# Editing a nanobody against a ComN-like regulator

The target is a ComN-like post-transcriptional regulator from Bacillota, possibly one domain of the full protein. The binder is a 123-residue nanobody.

Target sequence: MIDNQLVTDIVNRRKSLHPDDPSVQKEWERLTNIFTKNEDDTVDYFQNCNPEILAWLSEVFEDISAVLQSQRFITCIEGLALKYPGLDLDLDVSYAKKSMNGN

Starting nanobody: DVQLVESGGGLVQPGGSLRLSCAASGFTFSGYNMGWFRQAPGKEREFIGGILKYPGYTYYAVSVKGRFTISRDNSKNTLYLQMNSLRPEDTAVYYCAASPRRGLSKPEDYVYWGQGTLVTVSS

The predicted pose of the binder on its target:
Amino acid sequence: MIDNQLVTDIVNRRKSLHPDDPSVQKEWERLTNIFTKNEDDTVDYFQNCNPEILAWLSEVFEDISAVLQSQRFITCIEGLALKYPGLDLDLDVSYAKKSMNGN
Amino acid sequence: DVQLVESGGGLVQPGGSLRLSCAASGFTFSGYNMGWFRQAPGKEREFIGGILKYPGYTYYAVSVKGRFTISRDNSKNTLYLQMNSLRPEDTAVYYCAASPRRGLSKPEDYVYWGQGTLVTVSS
Repeated sequence: MIDNQLVTDIVNRRKSLHPDDPSVQKEWERLTNIFTKNEDDTVDYFQNCNPEILAWLSEVFEDISAVLQSQRFITCIEGLALKYPGLDLDLDVSYAKKSMNGN
Repeated sequence: DVQLVESGGGLVQPGGSLRLSCAASGFTFSGYNMGWFRQAPGKEREFIGGILKYPGYTYYAVSVKGRFTISRDNSKNTLYLQMNSLRPEDTAVYYCAASPRRGLSKPEDYVYWGQGTLVTVSS
């Protein structure tokens, strides 16, 4: 089961950094490592995710997809884009879909 | 067809203010990070600041921080640059740009560019 506080702490660090700060990549890698260990845990996390945290996590959708190669994950984040239209997730979902082998 | 159209440039005295607008069409404006760049004659294009699509955090080059303010109005598909305390070294063509990607200061991360508006700061 994914640790909600750990993810929140990483997102808070990411939020405090300039987007071009090299440390942003380290935080993205930490999130990607967390979300690529177990497909079921990842899908469960995102189905219950706080939308304020979700808005930042969309930055790594493509990284997660590239590793998991999971249609279940794609279906999950497509659903989130519909559930939260104000978060403007469509482009990040699109990049995650393009990270799937075989298109 | 995607367009970004800058306006509001002109001649202003040192210490003055200008507000630039960038009108966007042909893409979902709210889904893009937006940036302002400038280019003085004979110089390379310089990042001056940007604004994230969410939650709208802004970032500035050191040369303009505290003097320039970026904002966006997603309901009008418009990006703004408020320039205060203008200096002769702010003279440049100012460009707006849109990025679907996660970087902000690198021109290669931007897929759509405006044609630019000239700002001249001179006594």

Residues are numbered sequentially along each chain, without an antibody numbering scheme. The target's site spans helices and adjoining loops, mixing acidic residues (Asp20, Glu59, Glu62, Asp63, Asp88, Asp92) with nonpolar and aromatic ones (Pro19, Trp28, Trp56, Leu91, Tyr95). Every structure and effect described here comes from comparing computed models, not from measurement.

## Y57Q/Y59R

In simulations of the complex, Y57Q/Y59R is predicted to bind less favorably than the starting design, which remains the running best. In the binder's CDR2, Tyr57 rests against target Trp56, and Tyr59 against target His18 and Pro19. Flexible polar chains may replace these rings poorly, but the candidate cannot be placed reliably enough to tell.

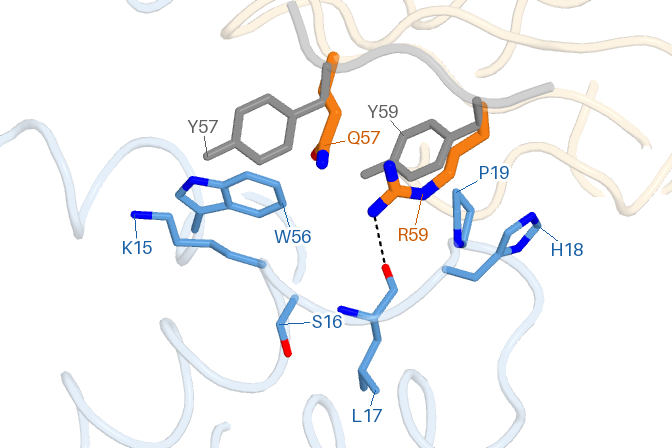
Y57Q/Y59R near target His18, Pro19 and Trp56, with old side chains in gray, new ones in orange and target residues in blue. These views use one predicted model apiece and draw its polar contacts as dashes; some don't hold up in repeat predictions, and the text doesn't count them.

## Y32H/N33D

Built from the running best, Y32H/N33D is predicted to be the weaker binder. In CDR1, Tyr32 lies against target Leu91, while Asn33 makes no consistent contact. A smaller, more polar ring might cover leucine less well, although the candidate's binding geometry is uncertain.

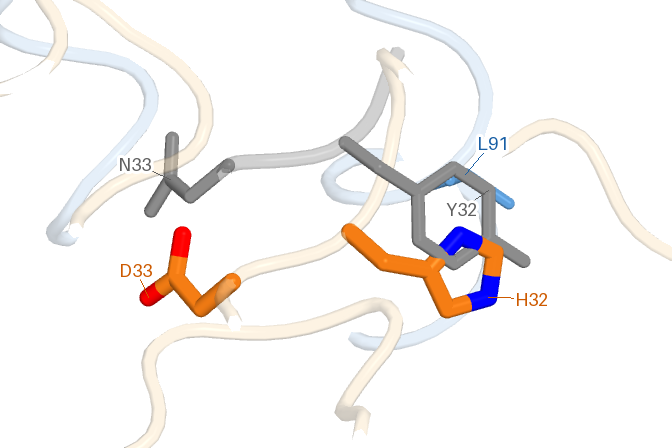
Y32H/N33D with target Leu91.

## Y57E/L104P

The modelled Y57E/L104P complex holds together less tightly than the running best. Binder Tyr57 meets target Trp56, while Leu104 in CDR3 touches target Pro19 and hydrogen-bonds through its backbone to target Asp20. Proline lacks an amide hydrogen and glutamate adds charge beside an aromatic ring, but without a dependable pose these remain possible causes only.

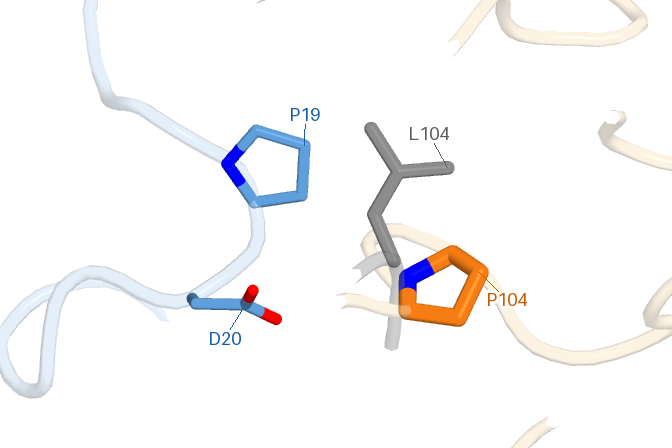
L104P overlaid on the earlier design's pose, with target Pro19 and Asp20.

## L52R/Y57I

With L52R/Y57I, the binder's predicted hold is much stronger, and this candidate becomes the running best. Both CDR2 positions keep their contact with target Trp56. Arg52 also forms a salt bridge with target Glu59 and a hydrogen bond to the backbone of target Ala55, despite lying near the target's positive Arg14. Arginine plausibly suits this spot because its long stem packs while its tip reaches an acid, though Ile57 may share the credit.

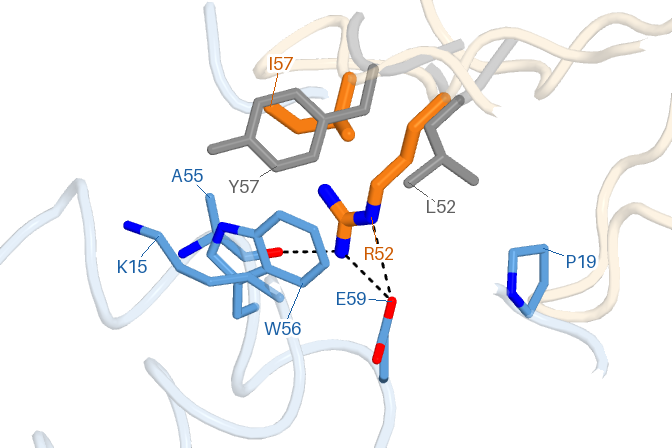
L52R/Y57I with target Ala55, Trp56 and Glu59.

## S30Y/P100L

In simulations, S30Y/P100L is predicted to bind far less favorably than the running best. Binder Ser30 hydrogen-bonds to target Asp88, and binder Pro100 grazes target Leu91 and Tyr95. The larger replacements may crowd the interface or reshape CDR3, but no trustworthy arrangement emerges to show how.

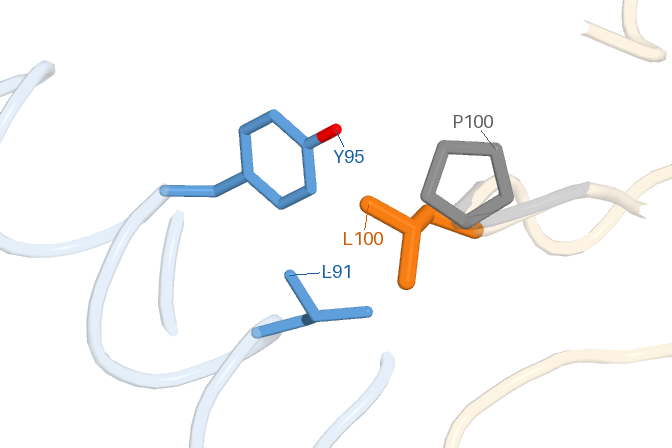
P100L superimposed on the earlier design's pose, with target Leu91 and Tyr95.

## Y32M/R102M

The Y32M/R102M candidate is expected to be much the weaker binder. Binder Met32 preserves the contact with target Leu91. In CDR3, Arg102 lies against target Trp28, Glu59 and Glu62, hydrogen-bonds to the Glu59 backbone and pairs with Asp63, whereas Met102 only brushes the surface. Losing this charged anchor probably matters, even though binder Arg101 takes over both polar interactions while leaving target Tyr95.

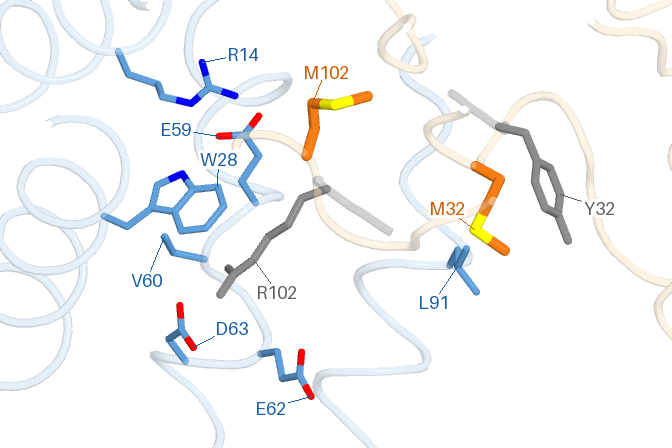
Y32M/R102M with target Trp28, Glu59, Asp63 and Leu91.

## R102N/L104F

The R102N/L104F complex is computed to be less tight than the running best. Binder Phe104 meets target Pro19, as leucine does. Binder Asn102 still touches target Trp28 and Glu59, but this short, neutral residue lacks arginine's salt bridge and backbone hydrogen bond, a likely cost. Hydrogen bonds from binder Lys53 and Tyr60 to target Leu87 and His18, respectively, also disappear.

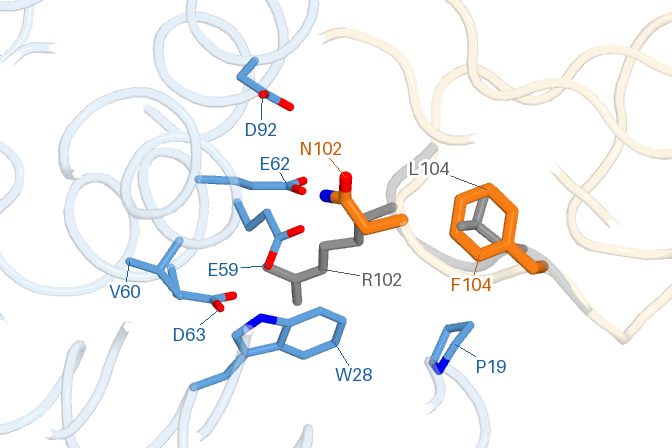
R102N/L104F with target Pro19, Trp28, Glu59 and Asp63.

## S30L/Y59F

With S30L/Y59F, the modelled hold is far weaker. Each edit removes a binder hydroxyl. Leucine cannot reproduce serine's side-chain hydrogen bond to target Asp88, while phenylalanine could in principle still cover target His18 and Pro19. The candidate's placement is too uncertain to assign blame.

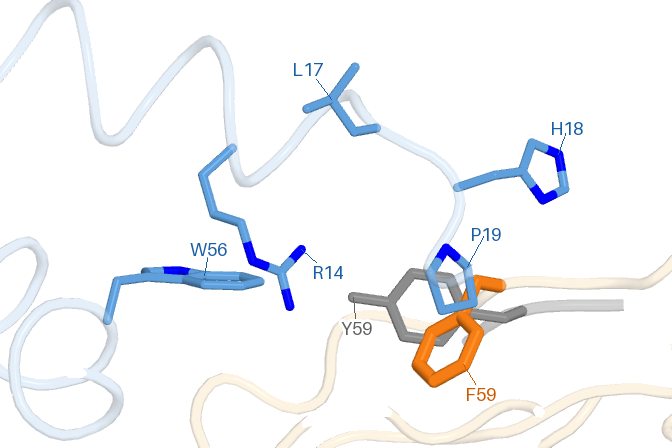
Y59F with target His18, Pro19 and Trp56.

## I57T/R102A

Simulated with the target, I57T/R102A is expected to bind far less favorably than the running best. It has no reliable pose, so the explanation rests on chemistry. Binder Ala102 cannot form arginine's salt bridge to target Asp63, and Thr57 offers target Trp56 less nonpolar surface than isoleucine does.

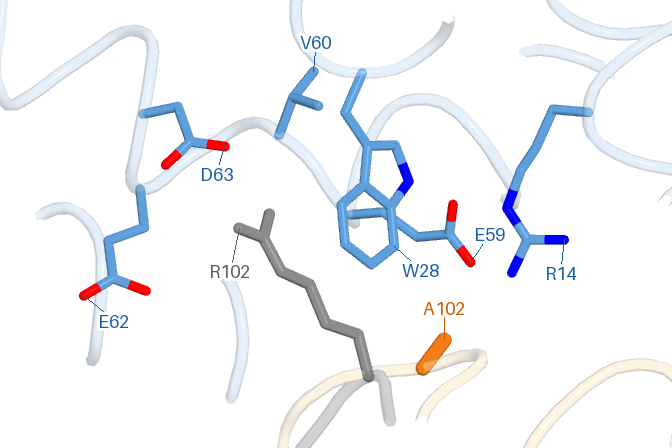
R102A with target Trp28, Glu59, Glu62 and Asp63.

## S99A/G103L

Built from the running best, S99A/G103L is the stronger predicted binder, and both edits are carried forward. Neither original CDR3 residue contacts the target steadily, nor does Ala99. Leu103, however, settles against target Pro19, and binder Arg101 gains packing against target Glu62. Covering the nonpolar proline ring is a plausible benefit, although Ala99 could help indirectly.

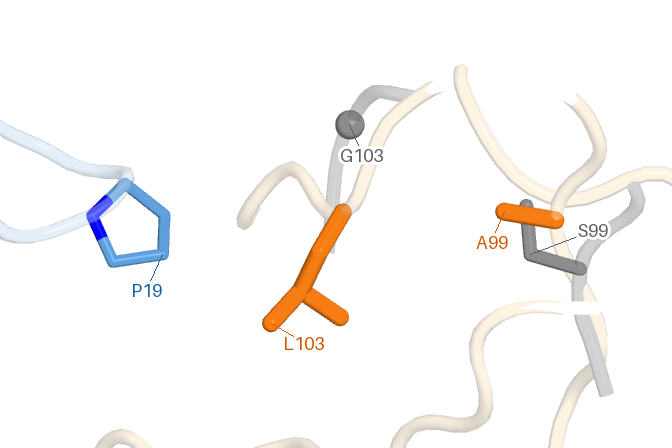
S99A/G103L with target Pro19.

## K53R/R102T

The predicted K53R/R102T complex is much less tight than the running best. Binder Arg53 keeps lysine's links to target Asp88 and Asp92, but trades a hydrogen bond to the Leu87 backbone for one to target Ser58. Binder Thr102 hydrogen-bonds to target Arg14 and Glu59 but forms no salt bridge with Asp63, and binder Arg101 leaves target Tyr95. The new hydrogen bonds apparently fail to repay these losses.

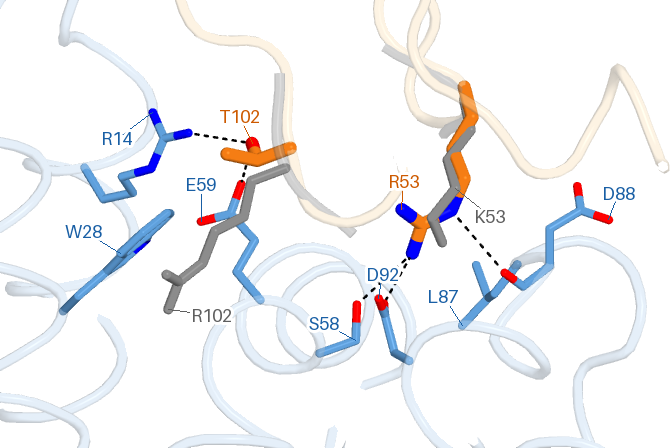
K53R/R102T with target Arg14, Ser58, Glu59, Asp88 and Asp92.

## R52L/L103S

With R52L/L103S, the computed hold is much weaker. Binder Leu52 still meets target Trp56 but lacks arginine's bonds to Ala55 and Glu59. Binder Ser103 loses steady contact, while its neighbor Leu104 shifts from target Trp28 to Pro19. Features of both earlier gains vanish together, so both edits may contribute.

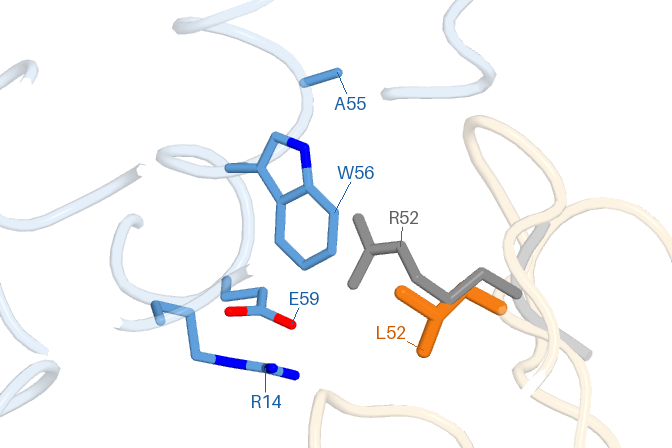
R52L with target Arg14, Ala55, Trp56 and Glu59.

## S30N/L103M

In simulations, S30N/L103M is predicted to bind less favorably than the running best. Binder Asn30 only grazes target Asp88, where serine makes a hydrogen bond, and Met103 skims target Pro19, where leucine packs. Both edits preserve the general chemistry, which suggests that shape matters too.

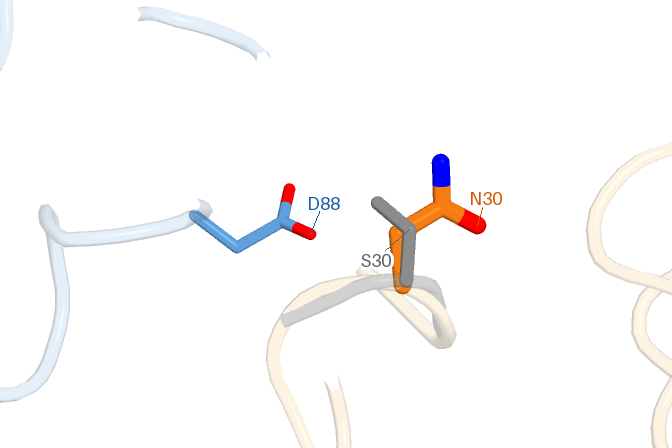
S30N with target Asp88.

## P55Y/L103G

The P55Y/L103G candidate is predicted to be by far the weaker binder. Binder Pro55 sits against target Trp56 and may stiffen CDR2, while Leu103 covers target Pro19. The edits could loosen both loops and disturb this packing, but the models give no clear binding mode.

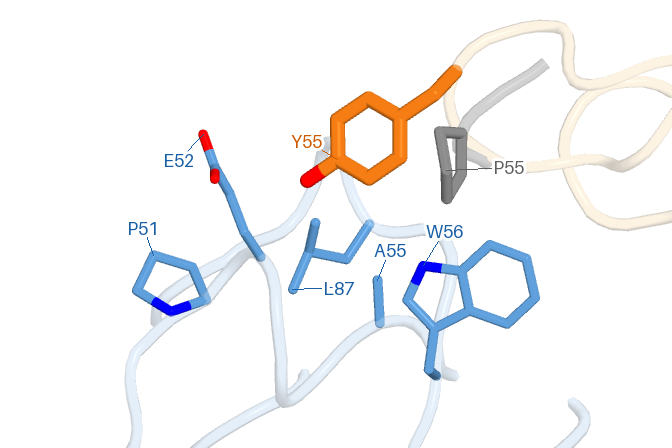
P55Y laid over the earlier design's pose, with target Ala55, Trp56 and Leu87.

## P100V/L103Y

The modelled P100V/L103Y complex is far less tight than the running best. Binder Pro100 packs against target Leu91 and Tyr95, whereas valine scarcely reaches Tyr95. Binder Tyr103 meets target Trp28 instead of Pro19, and binder Leu104 loses its own contact with that tryptophan. The bulky ring may be displacing its neighbor.

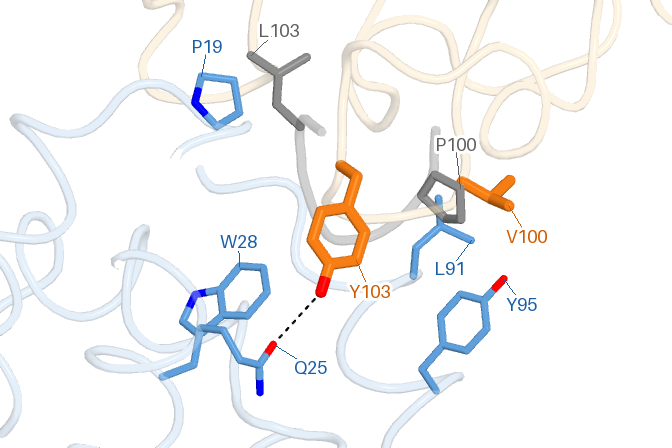
P100V/L103Y with target Pro19, Trp28, Leu91 and Tyr95.

## S30D/Y32K

With S30D/Y32K, the expected hold is much weaker. Neither new CDR1 residue keeps a steady contact, so the hydrogen bond to target Asp88 and the packing against target Leu91 are both lost. Binder Asp30 is probably repelled by the target's acid, and lysine's charged tip is a poor match for leucine.

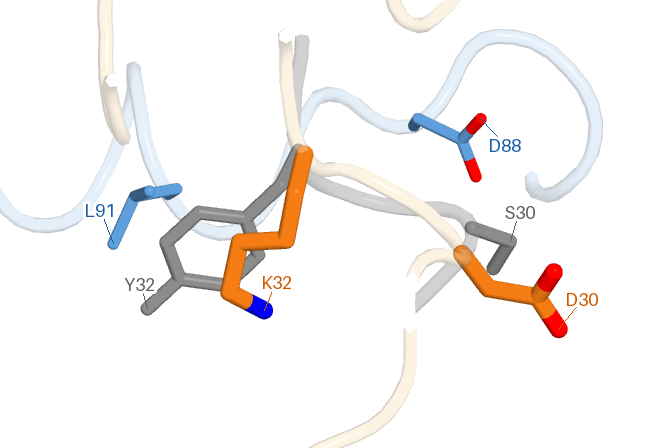
S30D/Y32K with target Asp88 and Leu91.

## I57S/P100D

In simulations, I57S/P100D is predicted to bind about as favorably as the running best, which is retained. Binder Ser57 keeps little of isoleucine's contact with target Trp56. Binder Asp100 gives up target Leu91 but still lies against Tyr95 and adds a hydrogen bond to it. That bond may offset the lost packing, or both edits may simply matter little.

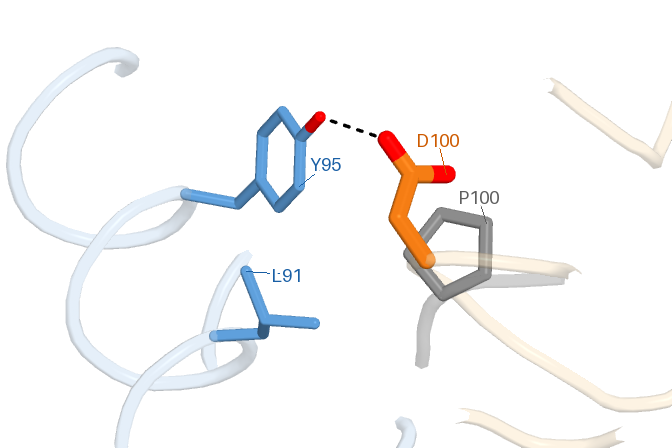
P100D with target Leu91 and Tyr95.

## R52L/L103G

Built from the running best, R52L/L103G is predicted to be a much weaker binder. Both positions revert to their starting residues. Binder Leu52 keeps only the contact with target Trp56, Gly103 has no side chain to cover target Pro19, and binder Leu104 again moves there from target Trp28. The retained Ile57 and Ala99 thus seem insufficient to sustain the binder's gains.

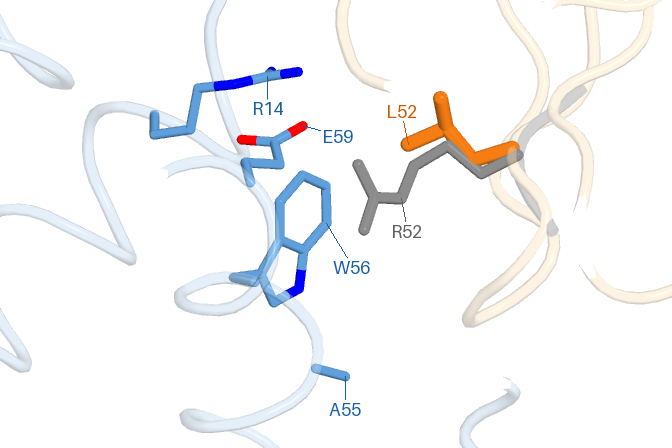
R52L beside target Arg14, Ala55, Trp56 and Glu59.

## The design carrying L52R/Y57I/S99A/G103L

The overall best design combines L52R/Y57I with S99A/G103L. It is predicted to bind far better than the starting nanobody, and its interface is modelled with confidence.

Final nanobody: DVQLVESGGGLVQPGGSLRLSCAASGFTFSGYNMGWFRQAPGKEREFIGGIRKYPGITYYAVSVKGRFTISRDNSKNTLYLQMNSLRPEDTAVYYCAAAPRRLLSKPEDYVYWGQGTLVTVSS

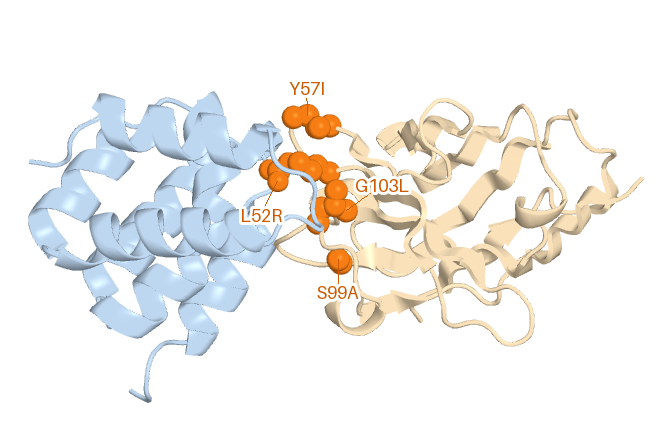
The whole final complex, with the target in pale blue, the binder in pale orange and side chains that differ from the start as orange spheres.

The predictions favor long, positive side chains facing the target's acids. Binder Arg52, Lys53, Arg101 and Arg102 pair with target Glu59, Asp92, Glu62 and Asp63, respectively. Small hydroxyl residues serve two other acids, with binder Ser30 bonding to target Asp88 and binder Ser105 to target Asp20.

Around these pairs, the models favor closely fitting nonpolar or aromatic groups. Binder Leu103 and Leu104 cover target Pro19 and Trp28, binder Pro55 and Ile57 meet target Trp56, and binder Pro100 meets target Leu91 and Tyr95. The binder's Tyr32, Tyr54 and Tyr59 add further packing. Positions 57 and 100 allow some latitude, since serine and aspartate are tolerated there together.

Because the edits come in pairs, cautions about single binder positions are inferences. The predictions argue against removing the positive charge at 52 or 102, putting a larger or acidic residue at 30, or replacing the tyrosine at 32. At 103, they favor leucine over the smaller, more flexible and aromatic alternatives tried.